Engineer: The surface to cover on our target, the chemotaxis protein CheW from Eubacteriales, is a largely hydrophobic patch of strands and loops with charged residues at its edges. The binder is a 71-residue minibinder.

Target: MAEETKNGYLELYCGDGYARVPMEQVGMILSRPEIIAVPGAPEDVAGMVYFHNRLIAVRYPQGAQRKSSYGCAVLICREDGGLYGLLADSLSGGDRLDTVYE

Starting binder: NPEVFEMKKNSDHKPVLEKMSLNFLKGLVYSLRKMKRVLRRKRDYEGERNVKAVLKEAKKLVKKKEKEEAQ

Predicted complex (target, then binder):
């Protein structure tokens, strides 16, 4: 049985920021993540979060502005096995996800 | 490739860290210190130990790269 039959894309909204990711790449969603800024990081990198023995880079979706907190970080699974996060305050299509962490 | 901050359990992090620029690696050392304190505050002692190990490797590479760039 294949559970990867997900429809379309997950849309992420963060203020004026927006991103669209293939649903099959969405691994986990971290609610209200504590993000540690990295001095000298590229401008699109908000910082790092620690989750399940992983230190994961978290990025702003295009158009987003810096804030003190965010509703969630959507963890994206790359084909090479790597993870990165995208910040969001609201999601469209998220009710079809099988994994959400608090 | 900035998303290779991922620490895989039981992984050798040295090859990933070696690809980072000196400036970015210095920022990472600062952030790992903060992350270590956050994990201790949350009583996540396994996480604190894992971050401490990566921090140790990152500090060694900062010193190495500083010597190389001083040449």
């Amino acid at each position: 049985m294949a559970e990867e039959t997900k429809n379309g894309y997950l849309e992420l909204y963060c203020g004026d920021g927006y991103a669209r990711v293939p649903m099959e790449q969405v691994g986990m969603i971290l609610s209200r993540p504590e993000i540690i800024a990295v001095p000298g990081a590229p401008e699109d990198v908000a910082g790092m979060v620690y989750f399940h023995n992983r230190l994961i880079a978290v990025r702003y979706p295009q158009g987003a502005q810096r804030k003190s907190s965010y509703g969630c970080a959507v963890l994206i699974c790359r084909e090479d096995g790597g993870l990165y996060g995208l910040l969001a305050d609201s999601l469209s299509g998220g009710d079809r996800l099988d994994t959400v962490y608090e | 490739n900035p998303e290779v901050f991922e620490m895989k359990k039981n992984s050798d992090h040295k090859p990933v860290l070696e690809k980072m620029s000196l400036n970015f690696l210095k920022g990472l050392v600062y952030s790992l210190r903060k992350m270590k304190r956050v994990l201790r505050r949350k009583r996540d002692y396994e996480g604190e130990r894992n971050v401490k190990a990566v921090l140790k490797e990152a500090k060694k590479l900062v010193k190495k790269k500083e010597k190389e760039e001083a040449q």

Analyst: Every structure and binding effect here is computed, not measured. Each variant is compared with the parent, meaning the best design so far.

Engineer: Binder Gly47, in helix 3, only grazes target Tyr50. Could G47L give a tighter hold?

Analyst: No, the predicted hold is looser. The binder has no reliable placement, perhaps because leucine lacks room here.

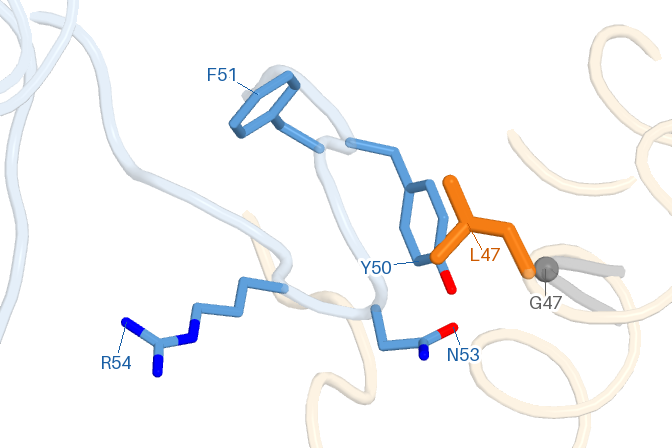
G47L near target Tyr50 and Asn53, with the old residue gray, the new one orange and target residues blue. Only one of the repeated predictions is pictured each time, with dashes for its possible hydrogen bonds; the discussion ignores those that don't recur across predictions.

Engineer: Binder loop residue Glu3 forms salt bridges with target Arg59 and Arg78. What is the expected effect of E3D?

Analyst: It is expected to diminish binding. The docking becomes uncertain; the shorter aspartate may not reach both arginines.

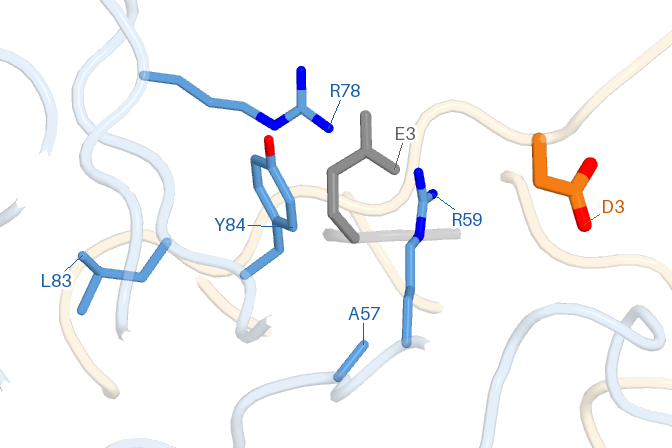
E3D beside target Arg59 and Arg78.

Engineer: Next come E3Q, M7N, G27I and L39I. Glu3 pairs with those arginines, and strand residue Met7 lies against target Tyr50, Arg54 and Leu55. In helix 2, Gly27 skims target Val38 and Pro39, and Leu39 meets target Tyr50. Does the binder attach better?

Analyst: No, it is predicted to attach less well, with no clear placement. Losing charge and hydrophobic contact may both matter.

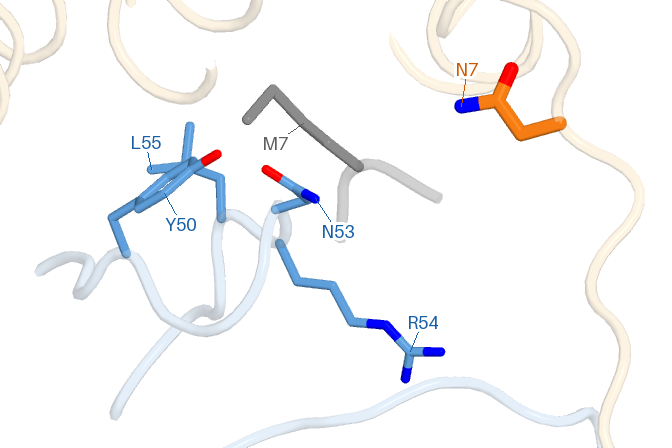
M7N with target Tyr50, Arg54 and Leu55.

Engineer: What happens to binding with M7F alone, replacing that same methionine against target Tyr50, Arg54 and Leu55?

Analyst: Predicted binding rises sharply, and this becomes the parent. Phe7 rests on target Leu55, and their backbones hydrogen-bond, as do those of binder Phe5 and target Ala57. The ring probably helps seat the binder's strand along the target's, although binder Lys8 now approaches the like-charged target Arg54.

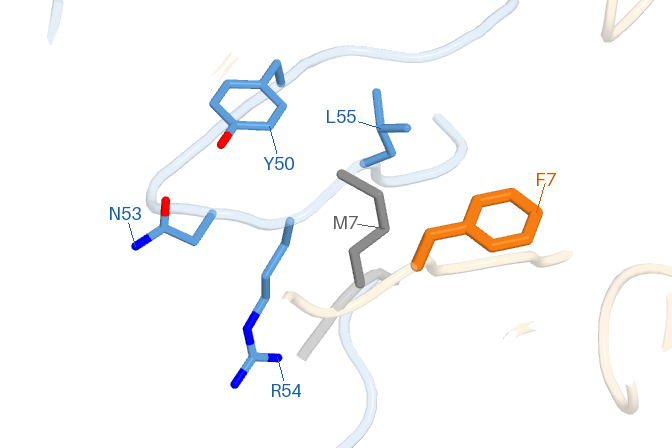
M7F beside target Arg54 and Leu55.

Engineer: Consider E3V, E6W, F24V and L32K. Glu3 now touches target Asp44, and strand residue Glu6 pairs with target Arg54. In helix 2, Phe24 covers target Val38 and Gly40 through Pro42, while Leu32 meets target Met48. Is this an improvement?

Analyst: No, it is a large predicted step backward, without a dependable pose. Removing a salt bridge, shrinking a ring and putting charge beside methionine could all contribute.

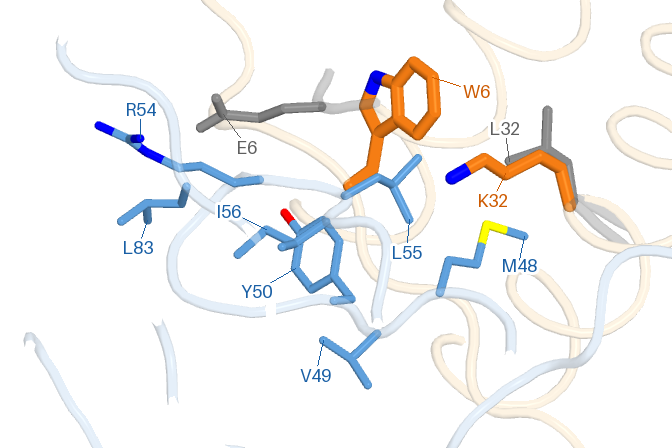
E6W and L32K with target Met48, Arg54 and Leu83.

Engineer: Besides its salt bridge, binder Glu6 touches target Gly82 and Leu83 and hydrogen-bonds to the latter's backbone. Is E6A enhancing, neutral or detrimental?

Analyst: Detrimental to predicted affinity. Alanine touches target Ile56 and Leu83, but that apparently cannot make up for the carboxylate's polar bonds.

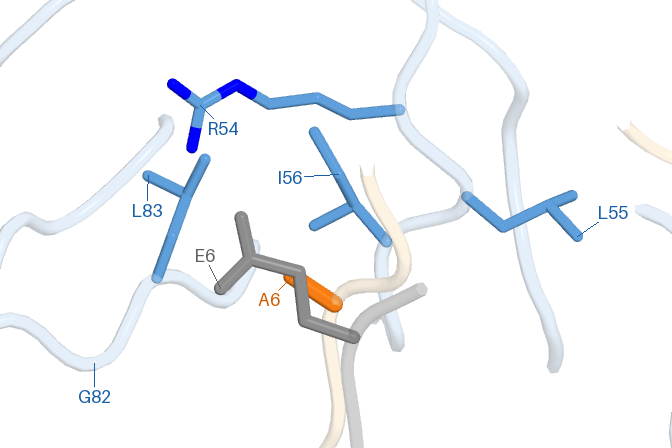
E6A among target Arg54, Ile56 and Leu83.

Engineer: Now F5M, F7W, S31L and E46Q. Phe5 and Phe7 pair with the target's strand. Ser31, in helix 2, hydrogen-bonds to target Ala37's backbone, and Glu46, in helix 3, brushes target Tyr50 and Asn53. Could the hold tighten?

Analyst: No, the modelled hold is far looser and the placement unresolved. Leucine cannot supply serine's side-chain hydrogen bond, though any of the replacements could be responsible.

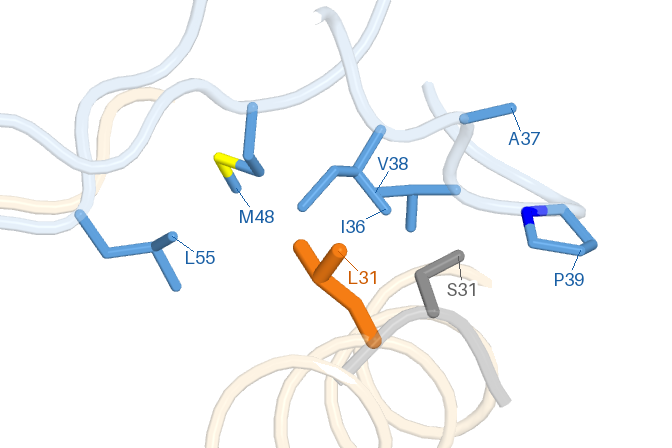
S31L near target Ala37 and Val38.

Engineer: Binder loop residue Asp44 scarcely reaches target Tyr50. What should I expect from D44M?

Analyst: Essentially no effect on predicted binding, so the parent stays. Methionine contacts Tyr50 while binder Val51 loses it, possibly an even trade.

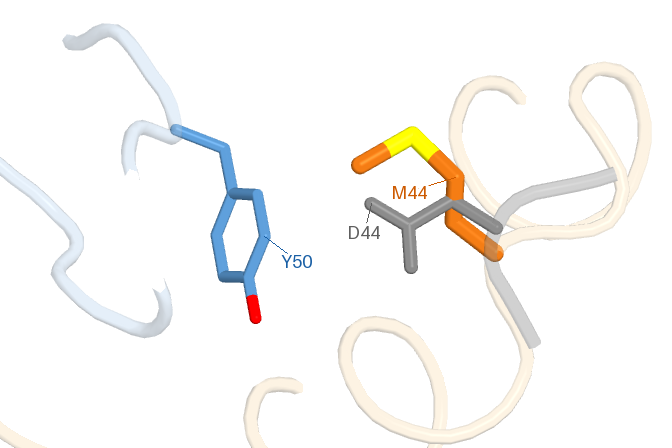
D44M beside target Tyr50.

Engineer: E6D shortens the binder acid that engages target Arg54, Gly82 and Leu83. Does it attach better?

Analyst: Yes, it is predicted to, and E6D is carried forward. Aspartate keeps the salt bridge and hydrogen bond. Binder Val4 gains a backbone hydrogen bond to target Arg78, and binder Phe5 reaches target Leu55 and Ile56. The shorter acid may draw the strands together.

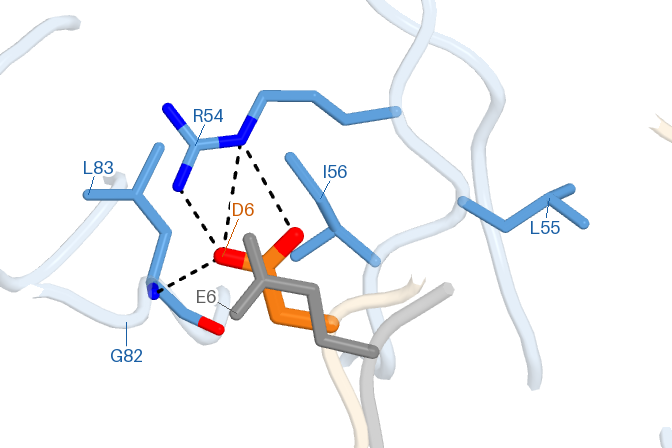
E6D with target Arg54 and Leu83.

Engineer: Binder Phe7 has both packing and a backbone bond with target Leu55. What happens with F7W alone?

Analyst: Computed binding drops steeply. Tryptophan still touches Leu55, but its backbone bonds to target Arg54 instead, and binder Val4 loses target Arg59, Arg78 and Tyr84. The larger ring probably displaces the strand.

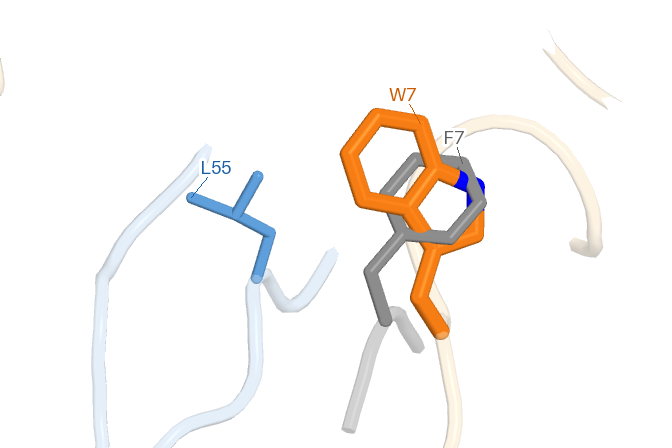
F7W against target Leu55.

Engineer: Is F7I, at that same contact with target Leu55, an improvement on the parent?

Analyst: No, a predicted step backward. Isoleucine keeps both Leu55 interactions, but binder Val4 loses its bond to target Arg78, and binder Val51 leaves Leu55. A branched chain may fit less well than a flat ring.

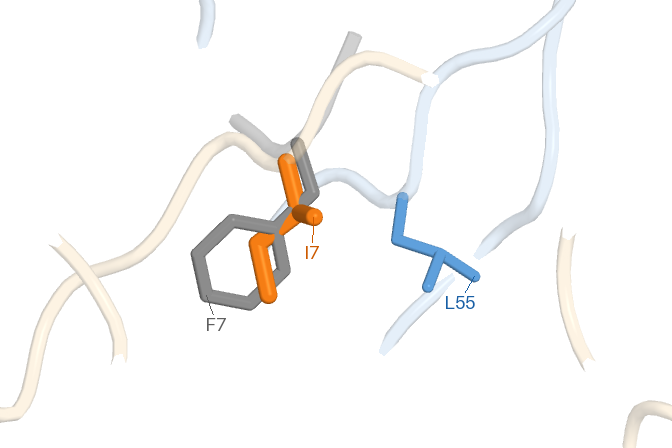
F7I against target Leu55.

Engineer: Take E3D, V4S, L32G and M35I. In the opening loop, Glu3 now touches target Pro42, and Val4 meets target Arg59, Arg78 and Tyr84. In helix 2, Leu32 contacts target Met48, while Met35 spans target Ile36, Met48 through Tyr50, and Leu55. How do you classify this variant?

Analyst: As enhancing predicted affinity, so all four enter the parent. Asp3's backbone bonds to target Arg59, Ser4 touches target Gly82, and binder Pro2 takes over Val4's former partners. Ile35 retains target Ile36, Met48 and Leu55, while Gly32 has no stable contact and binder Phe5 loses some packing. The loop may sit better, but no single replacement can be credited, and E3D alone was unfavorable in the starting design.

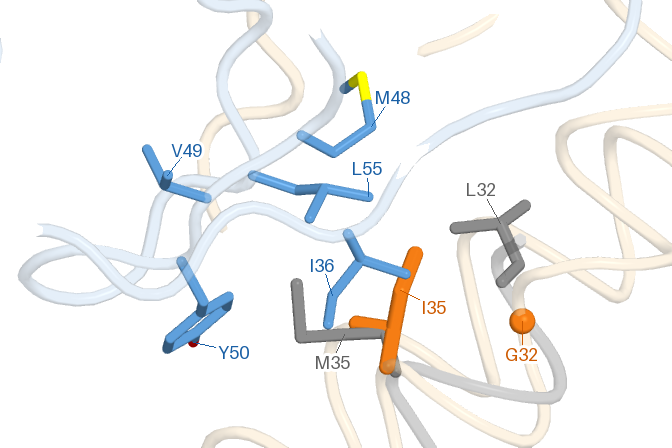
M35I and L32G with target Ile36, Met48 and Leu55.

Engineer: Binder Ile35 nestles against target Ile36, Met48 and Leu55. Could I35L tighten the hold?

Analyst: No, the predicted hold is much looser, with no trustworthy docking. Leucine is equally large but branches differently, so shape may matter; the contacts don't explain so large a loss.

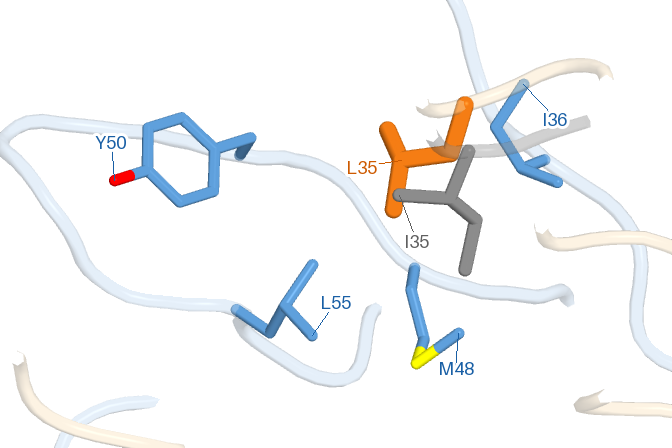
I35L near target Ile36, Met48 and Leu55.

Engineer: F24R, G27P, L28P and I35Y all fall in helix 2. Phe24 covers target Val38, Ala41 and Pro42, Gly27 and Leu28 lightly touch target Val38, and Ile35 sits as just described. What is the expected effect?

Analyst: Binding is expected to diminish greatly, and no clear pose emerges. Two prolines could break the helix, and arginine is a poor match for a nonpolar loop.

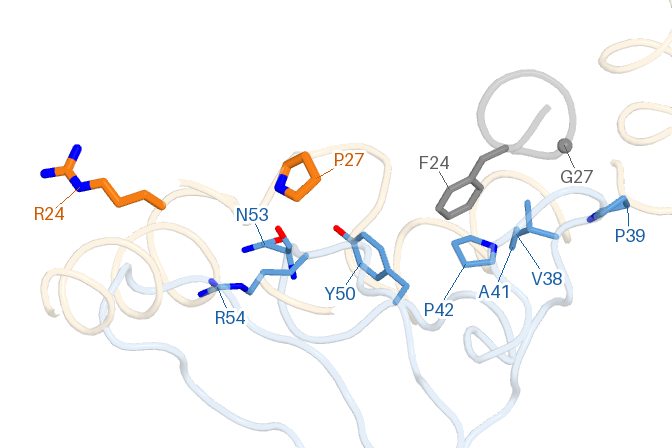
F24R and G27P with target Val38, Pro39 and Pro42.

Engineer: Next are D6G, F7R, S31R and E46D. Asp6 pairs with target Arg54, Phe7 lies on target Met48 and Leu55, Ser31 bonds to target Ala37, and Glu46 grazes target Asn53. Does the binder attach better?

Analyst: No, it is modelled as attaching far less well, its position uncertain. Losing the acid while pushing two arginines against a largely hydrophobic surface is a plausible cause.

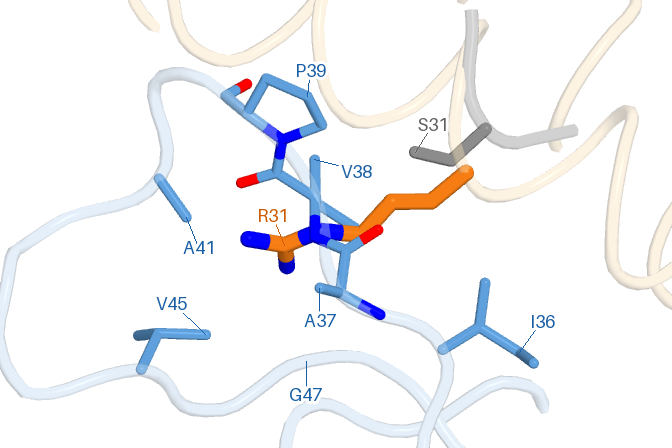
S31R near target Ala37 and Val38.

Engineer: What happens with I35W, replacing the binder isoleucine against target Ile36, Met48 and Leu55?

Analyst: Predicted binding stays about level, and the parent is kept. Tryptophan adds target Val49 and Tyr50 to those contacts, but binder Ser31 loses its bond to target Ala37, perhaps cancelling the gain.

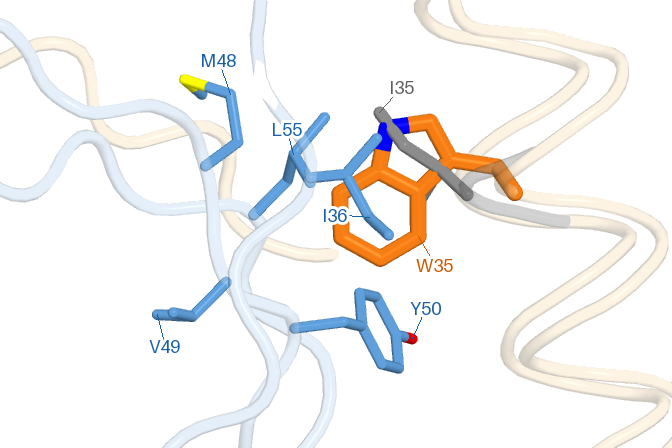
I35W among target Ile36, Met48, Val49, Tyr50 and Leu55.

Engineer: Which design ranks best overall?

Analyst: The one carrying E3D, V4S, E6D, M7F, L32G and M35I. It is predicted to bind far better than the start, with a confidently modelled interface.

Its sequence: NPDSFDFKKNSDHKPVLEKMSLNFLKGLVYSGRKIKRVLRRKRDYEGERNVKAVLKEAKKLVKKKEKEEAQ

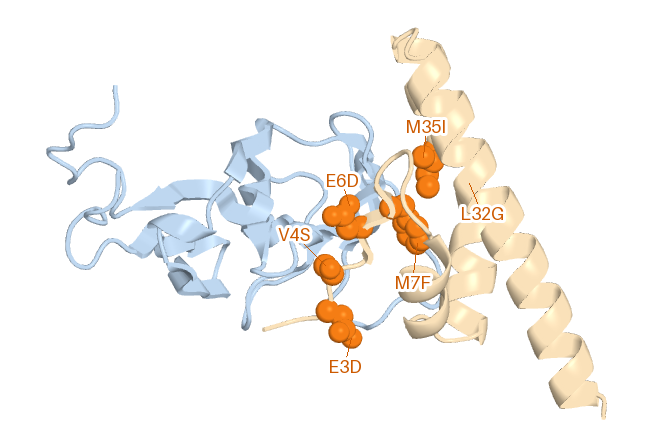
The final complex, with the target pale blue, the binder pale orange and side chains that differ from the start as orange spheres.

Engineer: What does this target want from a binder?

Analyst: The predictions favor a strand paired with the target's, with binder residues 5, 7 and 9 making backbone bonds to target Ala57, Leu55 and Asn53. Position 7 prefers phenylalanine to methionine, isoleucine or tryptophan. Position 6 wants an acid facing target Arg54, preferably aspartate.

Along helix 2, the favored design sets Phe24 on the target's nonpolar loop, Ser31 by target Ala37's backbone, and Arg41 and Lys42 against target Glu34, although none of these is varied alone. Binder Leu39, Asn50 and Val51 surround target Tyr50. Binder position 35 favors a hydrophobic side chain of suitable shape: isoleucine or tryptophan, but not leucine.

The predictions also argue against leucine at binder position 47 and, on the weaker evidence of combined replacements, against prolines in helix 2 or positive charges facing the hydrophobic patch.